User: The target is a DUF433 domain-containing protein from Apibacter, possibly just one domain of it.

Target sequence: MNIKIKEEYISTIIGYNGSALPLGKRNNEELIILAEIAHNSNSEMLKNFFEEFPSIEEIKEFKAQDFIQKVKNVRSTKKKSQS

Starting antibody Fv, each chain numbered sequentially: VH: DVQLQESGPSLVKPSQTLSLTCSVTGDSVSSDFWSWIRKFPGNRLEYMGYVSDRGRTFYNPSLKSRISITRDTSKNQYYLDLNSVTTEDTATYYCANQLFDYWGQGTLVTVSA VL: DIVLTQSPATLSVTPGNSVSLSCRASQSVYNFLHWYQQKSHESPRLLIKFATTRESGIPSRFSGSGSGTDFTLSINSVETEDFGMYFCQQILLDLSTFGGGTKLEIK

Folding the sequences together gives this model.
């Protein structure tokens, strides 16, 4: 899943998730947080920042894939430290 | 660099339609969300609604179907129409952009018989 | 609707002293809150955007803090030009709302 911010907003600074960064400098995890805020608030203004605003299903799918990848990374780290 | 300027009548009679224009320079009306806000006597601010970059509108439910916000991209202007006004609609009216970093100077509209 | 409650309604201060103005939201607005100064017969002047980010050209004596439901505007060493109305605004929802304001006046 590749989250894209509209070109006209990549330099727009939005303060959330503990920092104030241009939207173009936010990673996918941070942009998913913004998308969740937009869903929870049903805000057209917040949805408008996105080229293609992700559905709730797409957000859940991203989070599931991210969790699986984090579990794989933890298991890899434990194996190295035990060896 | 972006400037907004409200214009329209300063006096409107009850039951008439209040019509205001916001002229935008330094940006395109089609590239942002554009809002109307009003300030009542006694310093209470009320958000009235917006027209989006795609021409969709949002209206404050308290204004019901009395409000209409439109735009003309060729003139780079957007408009407020508030019908069936009463003295309670006496306020200073402001236009502003999506992130509220640009505001017009405001225009006082008095509703009086 | 998200209700913003500002307190105190009026704050009297001697120039040179520091003050804090409160804005409390009826539900979380995350960091989607702006602070404004408005003097008589002027448009609102954006001071702090997104709860904590000072707008360009705003003196460093102004600062914002808080997130979620509780927000504070602080003015260190109030100057005579700072007297006027102060408003908070949530911009989370399409129906943006404003607080009732705090009047900052000379003691």
């Amino acid at each position: 899943m590749n989250i894209k911010i509209k070109e006209e907003y990549i330099s727009t600074i939005i303060g959330y998730n503990g920092s104030a960064l241009p939207l173009g400098k936010r990673n996918n995890e941070e942009l998913i947080i913004l998308a969740e805020i937009a869903h929870n608030s049903n805000s057209e203004m917040l949805k408008n920042f996105f080229e293609e605003f992700p559905s709730i299903e797409e957000i859940k799918e991203f989070k599931a894939q991210d969790f699986i990848q984090k579990v794989k990374n933890v298991r890899s780290t434990k194996k190295k430290s035990q060896s | 660099d972006v400037q907004l300027q409200e214009s329209g009548p300063s006096l409107v009679k009850p039951s008439q339609t209040l019509s205001l224009t916001c002229s935008v320079t330094g940006d395109s009306v089609s590239s942002d969300f554009w809002s109307w806000i009003r300030k009542f006597p006694g310093n209470r601010l009320e958000y009235m609604g917006y027209v989006s970059d795609r021409g969709r509108t949002f209206y404050n439910p308290s204004l019901k179907s009395r409000i209409s916000i439109t735009r003309d991209t060729s003139k780079n202007q957007y408009y407020l129409d508030l019908n069936s006004v009463t003295t309670e609609d006496t306020a200073t009216y402001y236009c502003a952009n999506q992130l509220f970093d640009y505001w017009g100077q405001g225009t006082l509209v008095t509703v009086s018989a | 609707d998200i209700v913003l409650t500002q307190s105190p309604a009026t704050l009297s201060v001697t120039p040179g002293n520091s003050v804090s103005l409160s804005c409390r939201a009826s539900q979380s607005v995350y960091n989607f809150l702006h602070w404004y100064q408005q003097k008589s017969h002027e448009s609102p002047r954006l001071l702090i955007k997104f709860a904590t980010t000072r707008e360009s050209g705003i003196p460093s004596r102004f600062s914002g803090s808080g997130s979620g439901t509780d927000f504070t505007l602080s003015i260190n060493s109030v100057e005579t030009e700072d007297f006027g109305m102060y408003f908070c605004q949530q911009i989370l929802l399409d129906l943006s709302t404003f607080g009732g304001g705090t009047k900052l006046e000379i003691k």

Expert: All structures and binding outcomes here are computational estimates, and none has been measured.

User: Light-chain D94 lies against target S43 and E44 and hydrogen-bonds to the E44 and M45 backbone. Does D94E leave the target bound more firmly?

Expert: No, far less firmly, the model predicts. No reliable pose emerges. The extra methylene probably carries the carboxylate past its backbone partners.

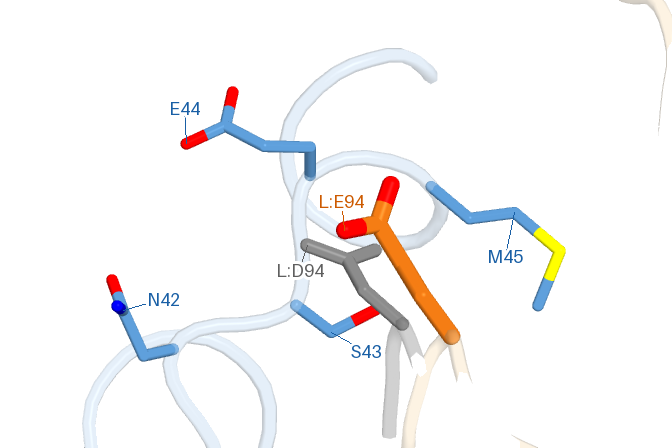
Light-chain D94E near target S43, E44 and M45, with the old side chain gray, the new orange and target residues blue. Only one of the repeated predictions is pictured each time, with dashes for its possible hydrogen bonds; only those that persist from model to model count as bonds in the text.

User: Light-chain Y30 rests on target I37. In the model, does Y30I tighten or loosen the complex?

Expert: It loosens it. Isoleucine still meets I37, and heavy-chain F100 gains target M45, but the broader ring may cover I37 better.

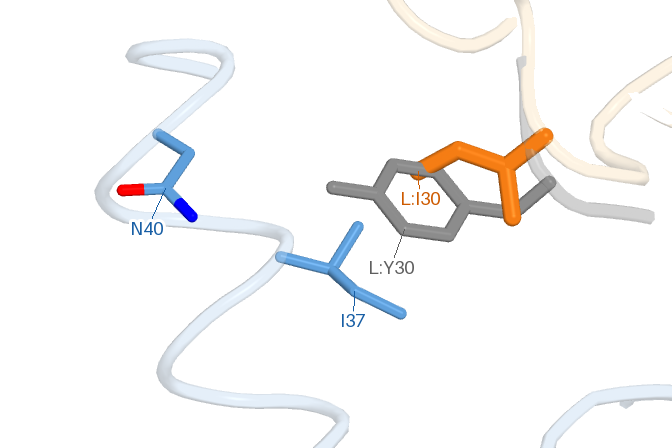
Light-chain Y30I near target I37 and N40.

User: Heavy-chain F33 contacts target E44, M45 and N48; light-chain F32 contacts target I14, L34, I37 and L46; light-chain T53 grazes target A20. Does predicted binding survive F33Y, F32Y and T53D together?

Expert: No, it weakens sharply, with no dependable pose. A hydroxyl may suit F32's greasy surroundings poorly, but no replacement is isolated.

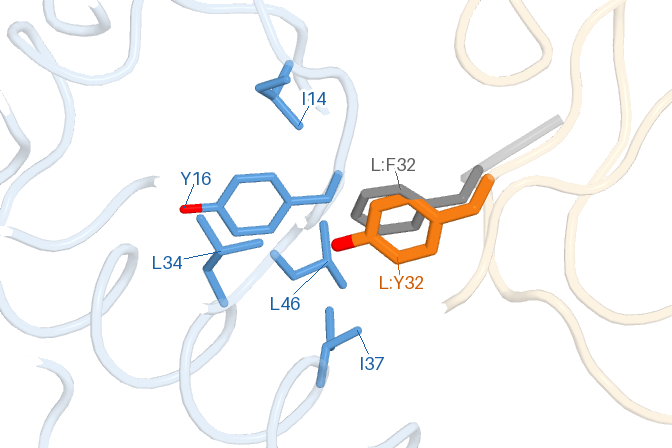
Light-chain F32Y, overlaid on the earlier pose, near target I14, L34, I37 and L46.

User: Is light-chain F32I alone, at that hydrophobic patch, predicted to bind more firmly than the running best?

Expert: No, far less firmly, and its placement is uncertain. Isoleucine is nonpolar but probably too small to span the patch.

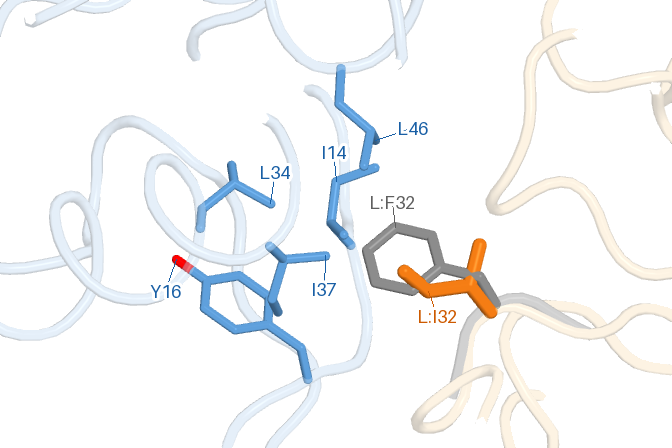
Light-chain F32I, overlaid on the earlier pose, near target I14, L34, I37 and L46.

User: Light-chain L92 leans on target S41, and its backbone hydrogen-bonds to target S43. Does L92M tighten or loosen the modelled complex?

Expert: It loosens it greatly, leaving no trustworthy pose. Leucine's compact branch may seat this loop better than flexible methionine.

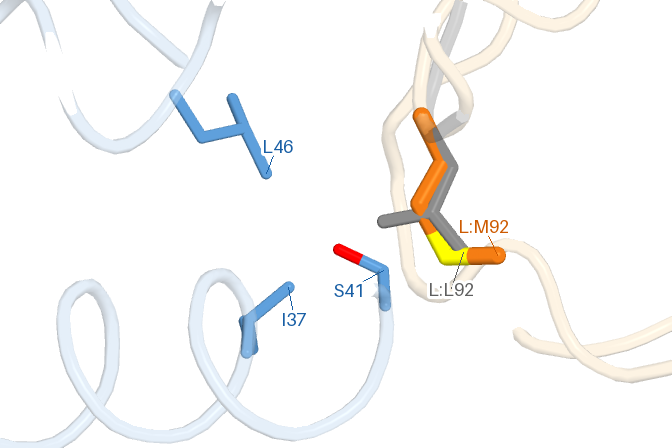
Light-chain L92M near target I37, S41 and L46.

User: Heavy-chain F33 covers target E44, M45 and N48, heavy-chain Y50 brushes E44, and light-chain Y30 meets target I37. Does predicted binding survive F33W, Y50F and Y30W?

Expert: No, it falls steeply, and no clear pose forms. Either tryptophan might crowd the interface, though the effects cannot be separated.

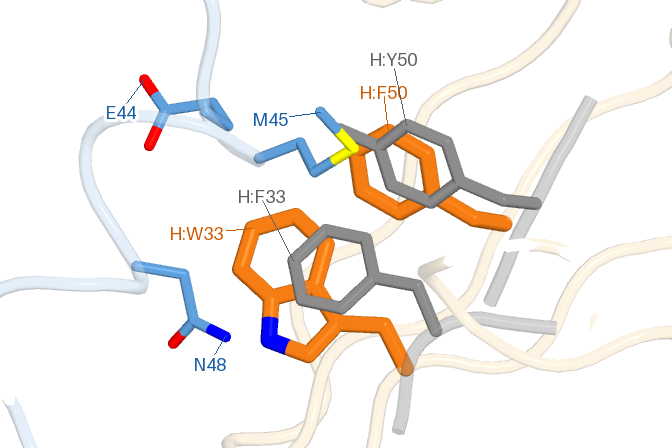
Heavy-chain F33W and Y50F near target E44, M45 and N48.

User: Heavy-chain D53 skims target K6 and N48, heavy-chain R56 has no lasting contact, and light-chain D94 holds the target's backbone. Are D53H, R56K and D94T together expected to bind more firmly?

Expert: No, less firmly, and the pose is unresolved. Losing D94's carboxylate is one plausible cause among three.

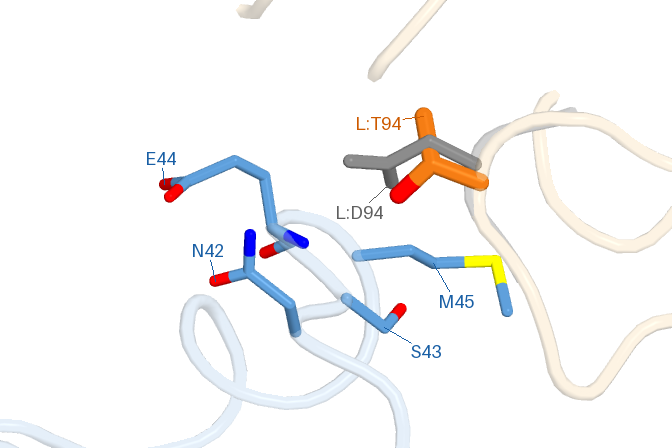
Light-chain D94T, overlaid on the earlier pose, near target S43, E44 and M45.

User: Does light-chain L92W, replacing the leucine against target S41, tighten or loosen the modelled complex?

Expert: It loosens it severely, with no credible pose. Taken with methionine, this suggests a space shaped for leucine.

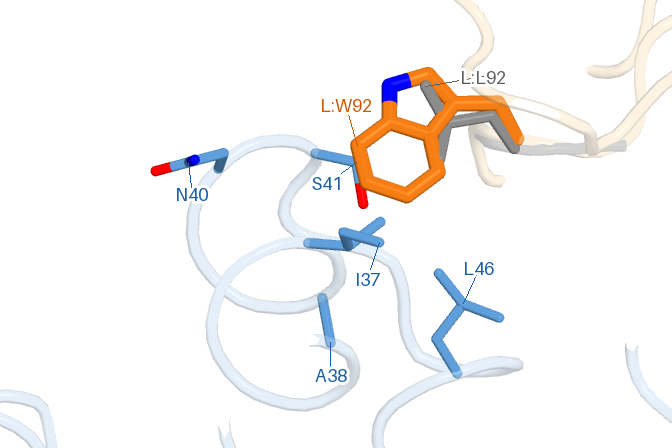
Light-chain L92W near target I37, S41 and L46.

User: In the heavy chain, S31 grazes target Y9, Y50 grazes target E44, and S52 has no stable contact. Does predicted binding survive S31K, Y50H and S52N?

Expert: Yes, and it improves, making this the running best. K31 just reaches target E8, while H50 and N52 make no persistent contact. Charge attraction to E8 might help, but these sparse contacts hardly explain the gain.

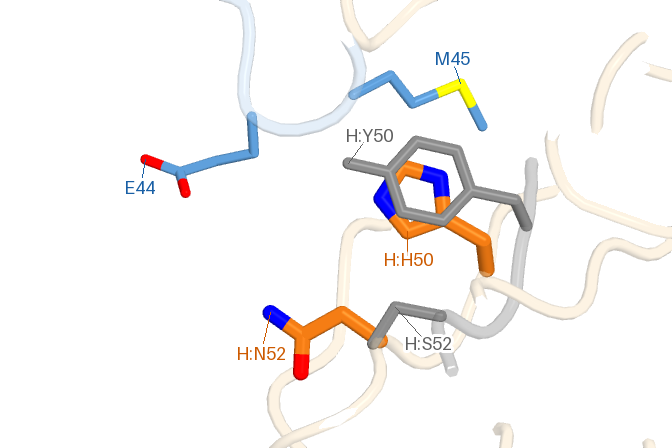
Heavy-chain Y50H and S52N near target E44 and M45.

User: Light-chain N31 sits against target G15 and Y16. Is N31E predicted to bind more firmly than the new running best?

Expert: Yes, more firmly, and it carries forward. Glutamate keeps Y16 and hydrogen-bonds to the target backbone at N17 and G18. Its longer reach probably brings those amides within range.

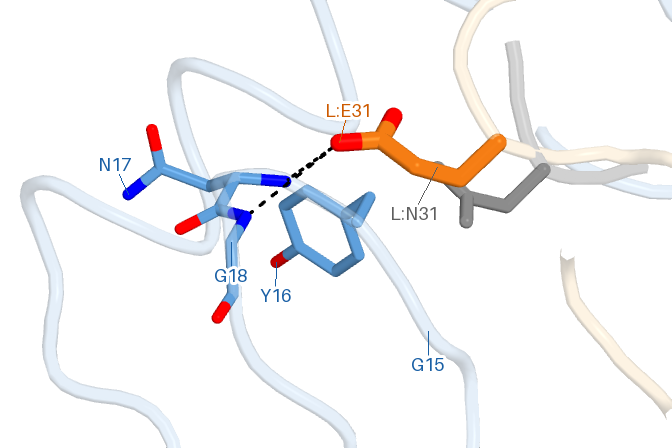
Light-chain N31E near target G15, Y16, N17 and G18.

User: Heavy-chain Q98 hydrogen-bonds to target Y9 and presses on target M45. Does Q98E tighten or loosen the modelled complex?

Expert: It loosens it greatly. Both contacts persist, but light-chain E31 loses its bond to target G18, and light-chain F32 loses target Y16. Burying a charge beside M45 may be costly.

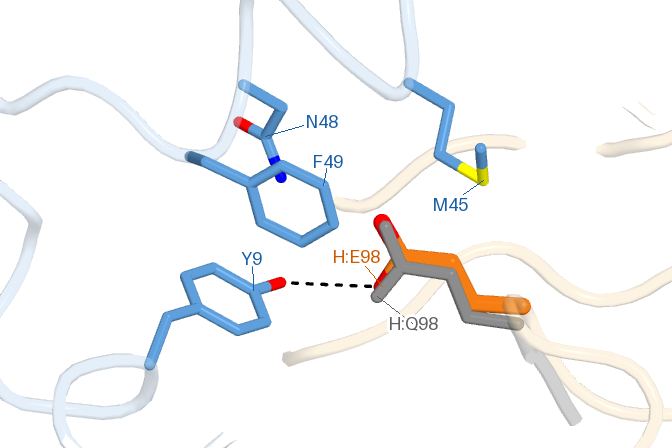
Heavy-chain Q98E near target Y9, M45 and N48.

User: Heavy-chain F33 contacts target E44, M45 and N48, heavy-chain H50 has no steady partner, and light-chain Y30 contacts target I37. Does predicted binding survive F33L, H50N and Y30H?

Expert: No, it weakens sharply. L33 loses E44, N50 brushes M45, and H30 keeps I37. Heavy-chain Q98 gains hydrogen bonds, but contacts with target I14, Y16 and G18 drop away. Smaller side chains may shift the fit, though none can be singled out.

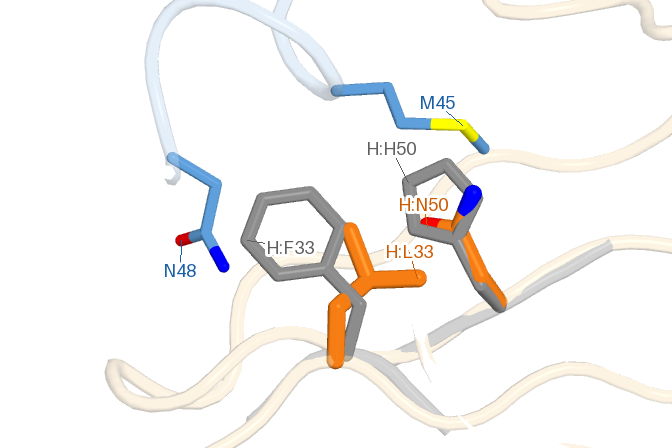
Heavy-chain F33L and H50N, with the old binder overlaid on the new pose, near target M45 and N48.

User: Light-chain D94 now touches target E44 and bonds to its backbone. In this background, is D94E expected to bind more firmly?

Expert: No, again far less firmly. Glutamate touches E44 without the hydrogen bond, supporting the idea that length matters. Heavy-chain F33 also loses E44, and light-chain E31 loses target G18.

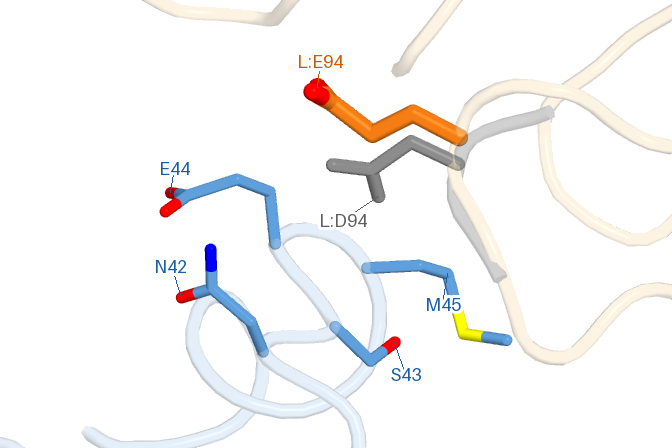
Light-chain D94E near target S43, E44 and M45.

User: Heavy-chain D53 now forms a salt bridge with target K6 and a hydrogen bond with target N48, close to the target's like-charged E8. Does D53L tighten or loosen the modelled complex?

Expert: It loosens it greatly. Leucine merely skims target Y9 and N48, and light-chain E31 loses target G18. Aspartate's polar bonds apparently outweigh any repulsion from E8.

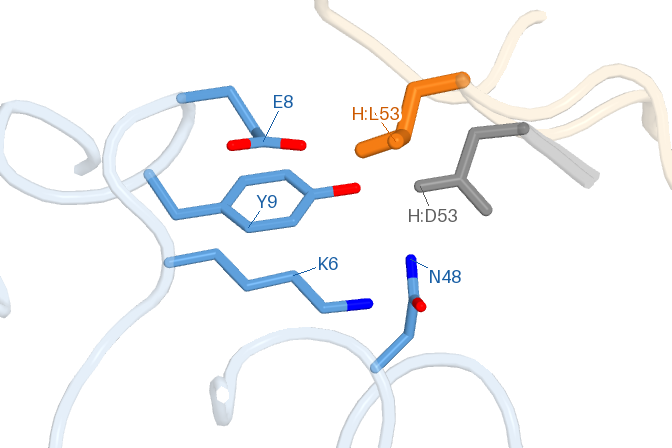
Heavy-chain D53L near target K6, E8, Y9 and N48.

User: Heavy-chain F33 covers target E44, M45 and N48, light-chain L93 touches target S41, and light-chain D94 bonds to E44's backbone. Does predicted binding survive F33R, L93I and D94V?

Expert: No, it drops steeply, with no settled pose. Valine's side chain cannot make aspartate's hydrogen bond, but the other replacements may contribute.

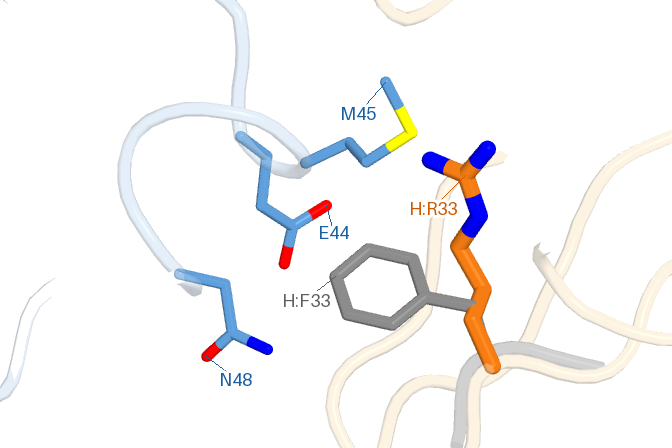
Heavy-chain F33R, overlaid on the earlier pose, near target E44, M45 and N48.

User: Is heavy-chain Q98L, replacing the glutamine against target Y9 and M45, predicted to bind more firmly?

Expert: No, far less firmly, and no convincing pose appears. Leucine cannot hydrogen-bond to Y9. Together with glutamate, it suggests this site prefers a neutral polar group.

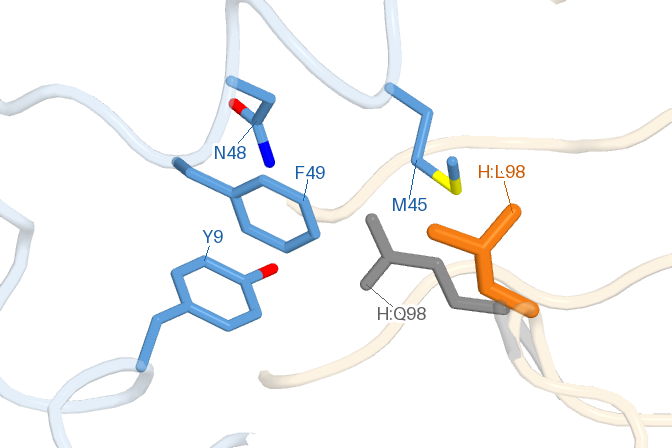
Heavy-chain Q98L, overlaid on the earlier pose, near target Y9, M45 and N48.

User: Heavy-chain D32 has no consistent target contact. Does D32G tighten or loosen the modelled complex?

Expert: It tightens it and becomes the running best. Glycine only grazes target Y9, which explains little. Removing a charge or freeing the loop might help.

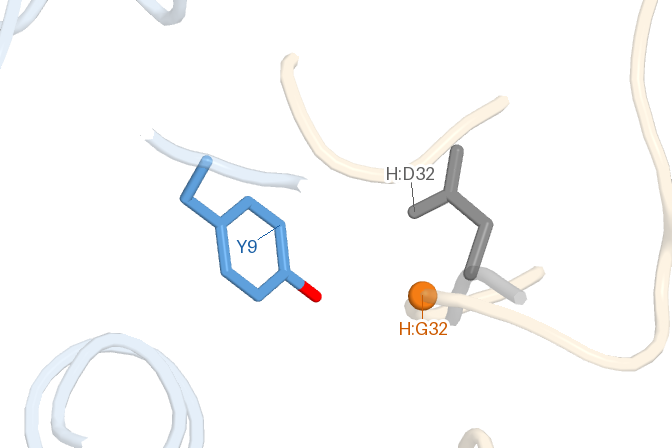
Heavy-chain D32G near target Y9.

User: In the light chain, Y30 meets target I37, E31 touches target Y16 and bonds to the N17 and G18 backbone, and F50 covers target I14 and G15. Does predicted binding survive Y30H, E31L and F50Y?

Expert: No, it weakens sharply. H30 keeps I37, L31 touches G15 and Y16, and Y50 contacts target T12 and I14, while heavy-chain contacts rearrange. Losing E31's hydrogen bonds is a likely contributor, though not isolated.

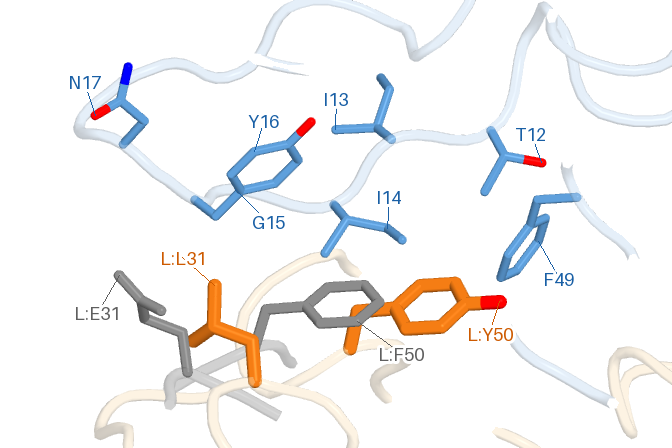
Light-chain E31L and F50Y near target T12, I14, G15, Y16 and N17.

User: Which design is best overall?

Expert: The one carrying heavy-chain S31K, D32G, Y50H and S52N with light-chain N31E. It has a confidently modelled interface and is predicted to bind far better than the start.

Its sequence: VH: DVQLQESGPSLVKPSQTLSLTCSVTGDSVSKGFWSWIRKFPGNRLEYMGHVNDRGRTFYNPSLKSRISITRDTSKNQYYLDLNSVTTEDTATYYCANQLFDYWGQGTLVTVSA VL: DIVLTQSPATLSVTPGNSVSLSCRASQSVYEFLHWYQQKSHESPRLLIKFATTRESGIPSRFSGSGSGTDFTLSINSVETEDFGMYFCQQILLDLSTFGGGTKLEIK

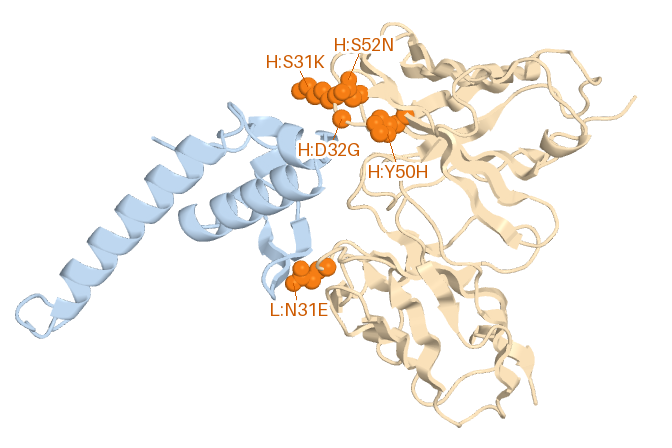
The whole final complex, with the target pale blue, the binder pale orange and side chains differing from the start as orange spheres.

User: What does this target want from a binder?

Expert: The predictions favor aromatic rings on its hydrophobic face: light-chain F32 against target I14, Y16, I37 and L46, and light-chain Y30 against I37. Light-chain L92 suits target S41. Heavy-chain F33 over target E44, M45 and N48, and light-chain F50 over target I14, also carry the interface, though neither was replaced alone.

They also favor precisely placed polar groups: light-chain glutamate 31 for the target's N17 and G18 backbone, the shorter aspartate at light-chain 94 for its E44 backbone, heavy-chain aspartate 53 for its K6 and N48, and neutral heavy-chain glutamine 98 for its Y9.

The predicted gains come from reaching new backbone partners and changing lightly engaged heavy-chain positions. The models argue against swapping the light-chain rings for isoleucine, enlarging L92, lengthening D94, charging Q98, or trading the polar anchors for hydrophobic side chains.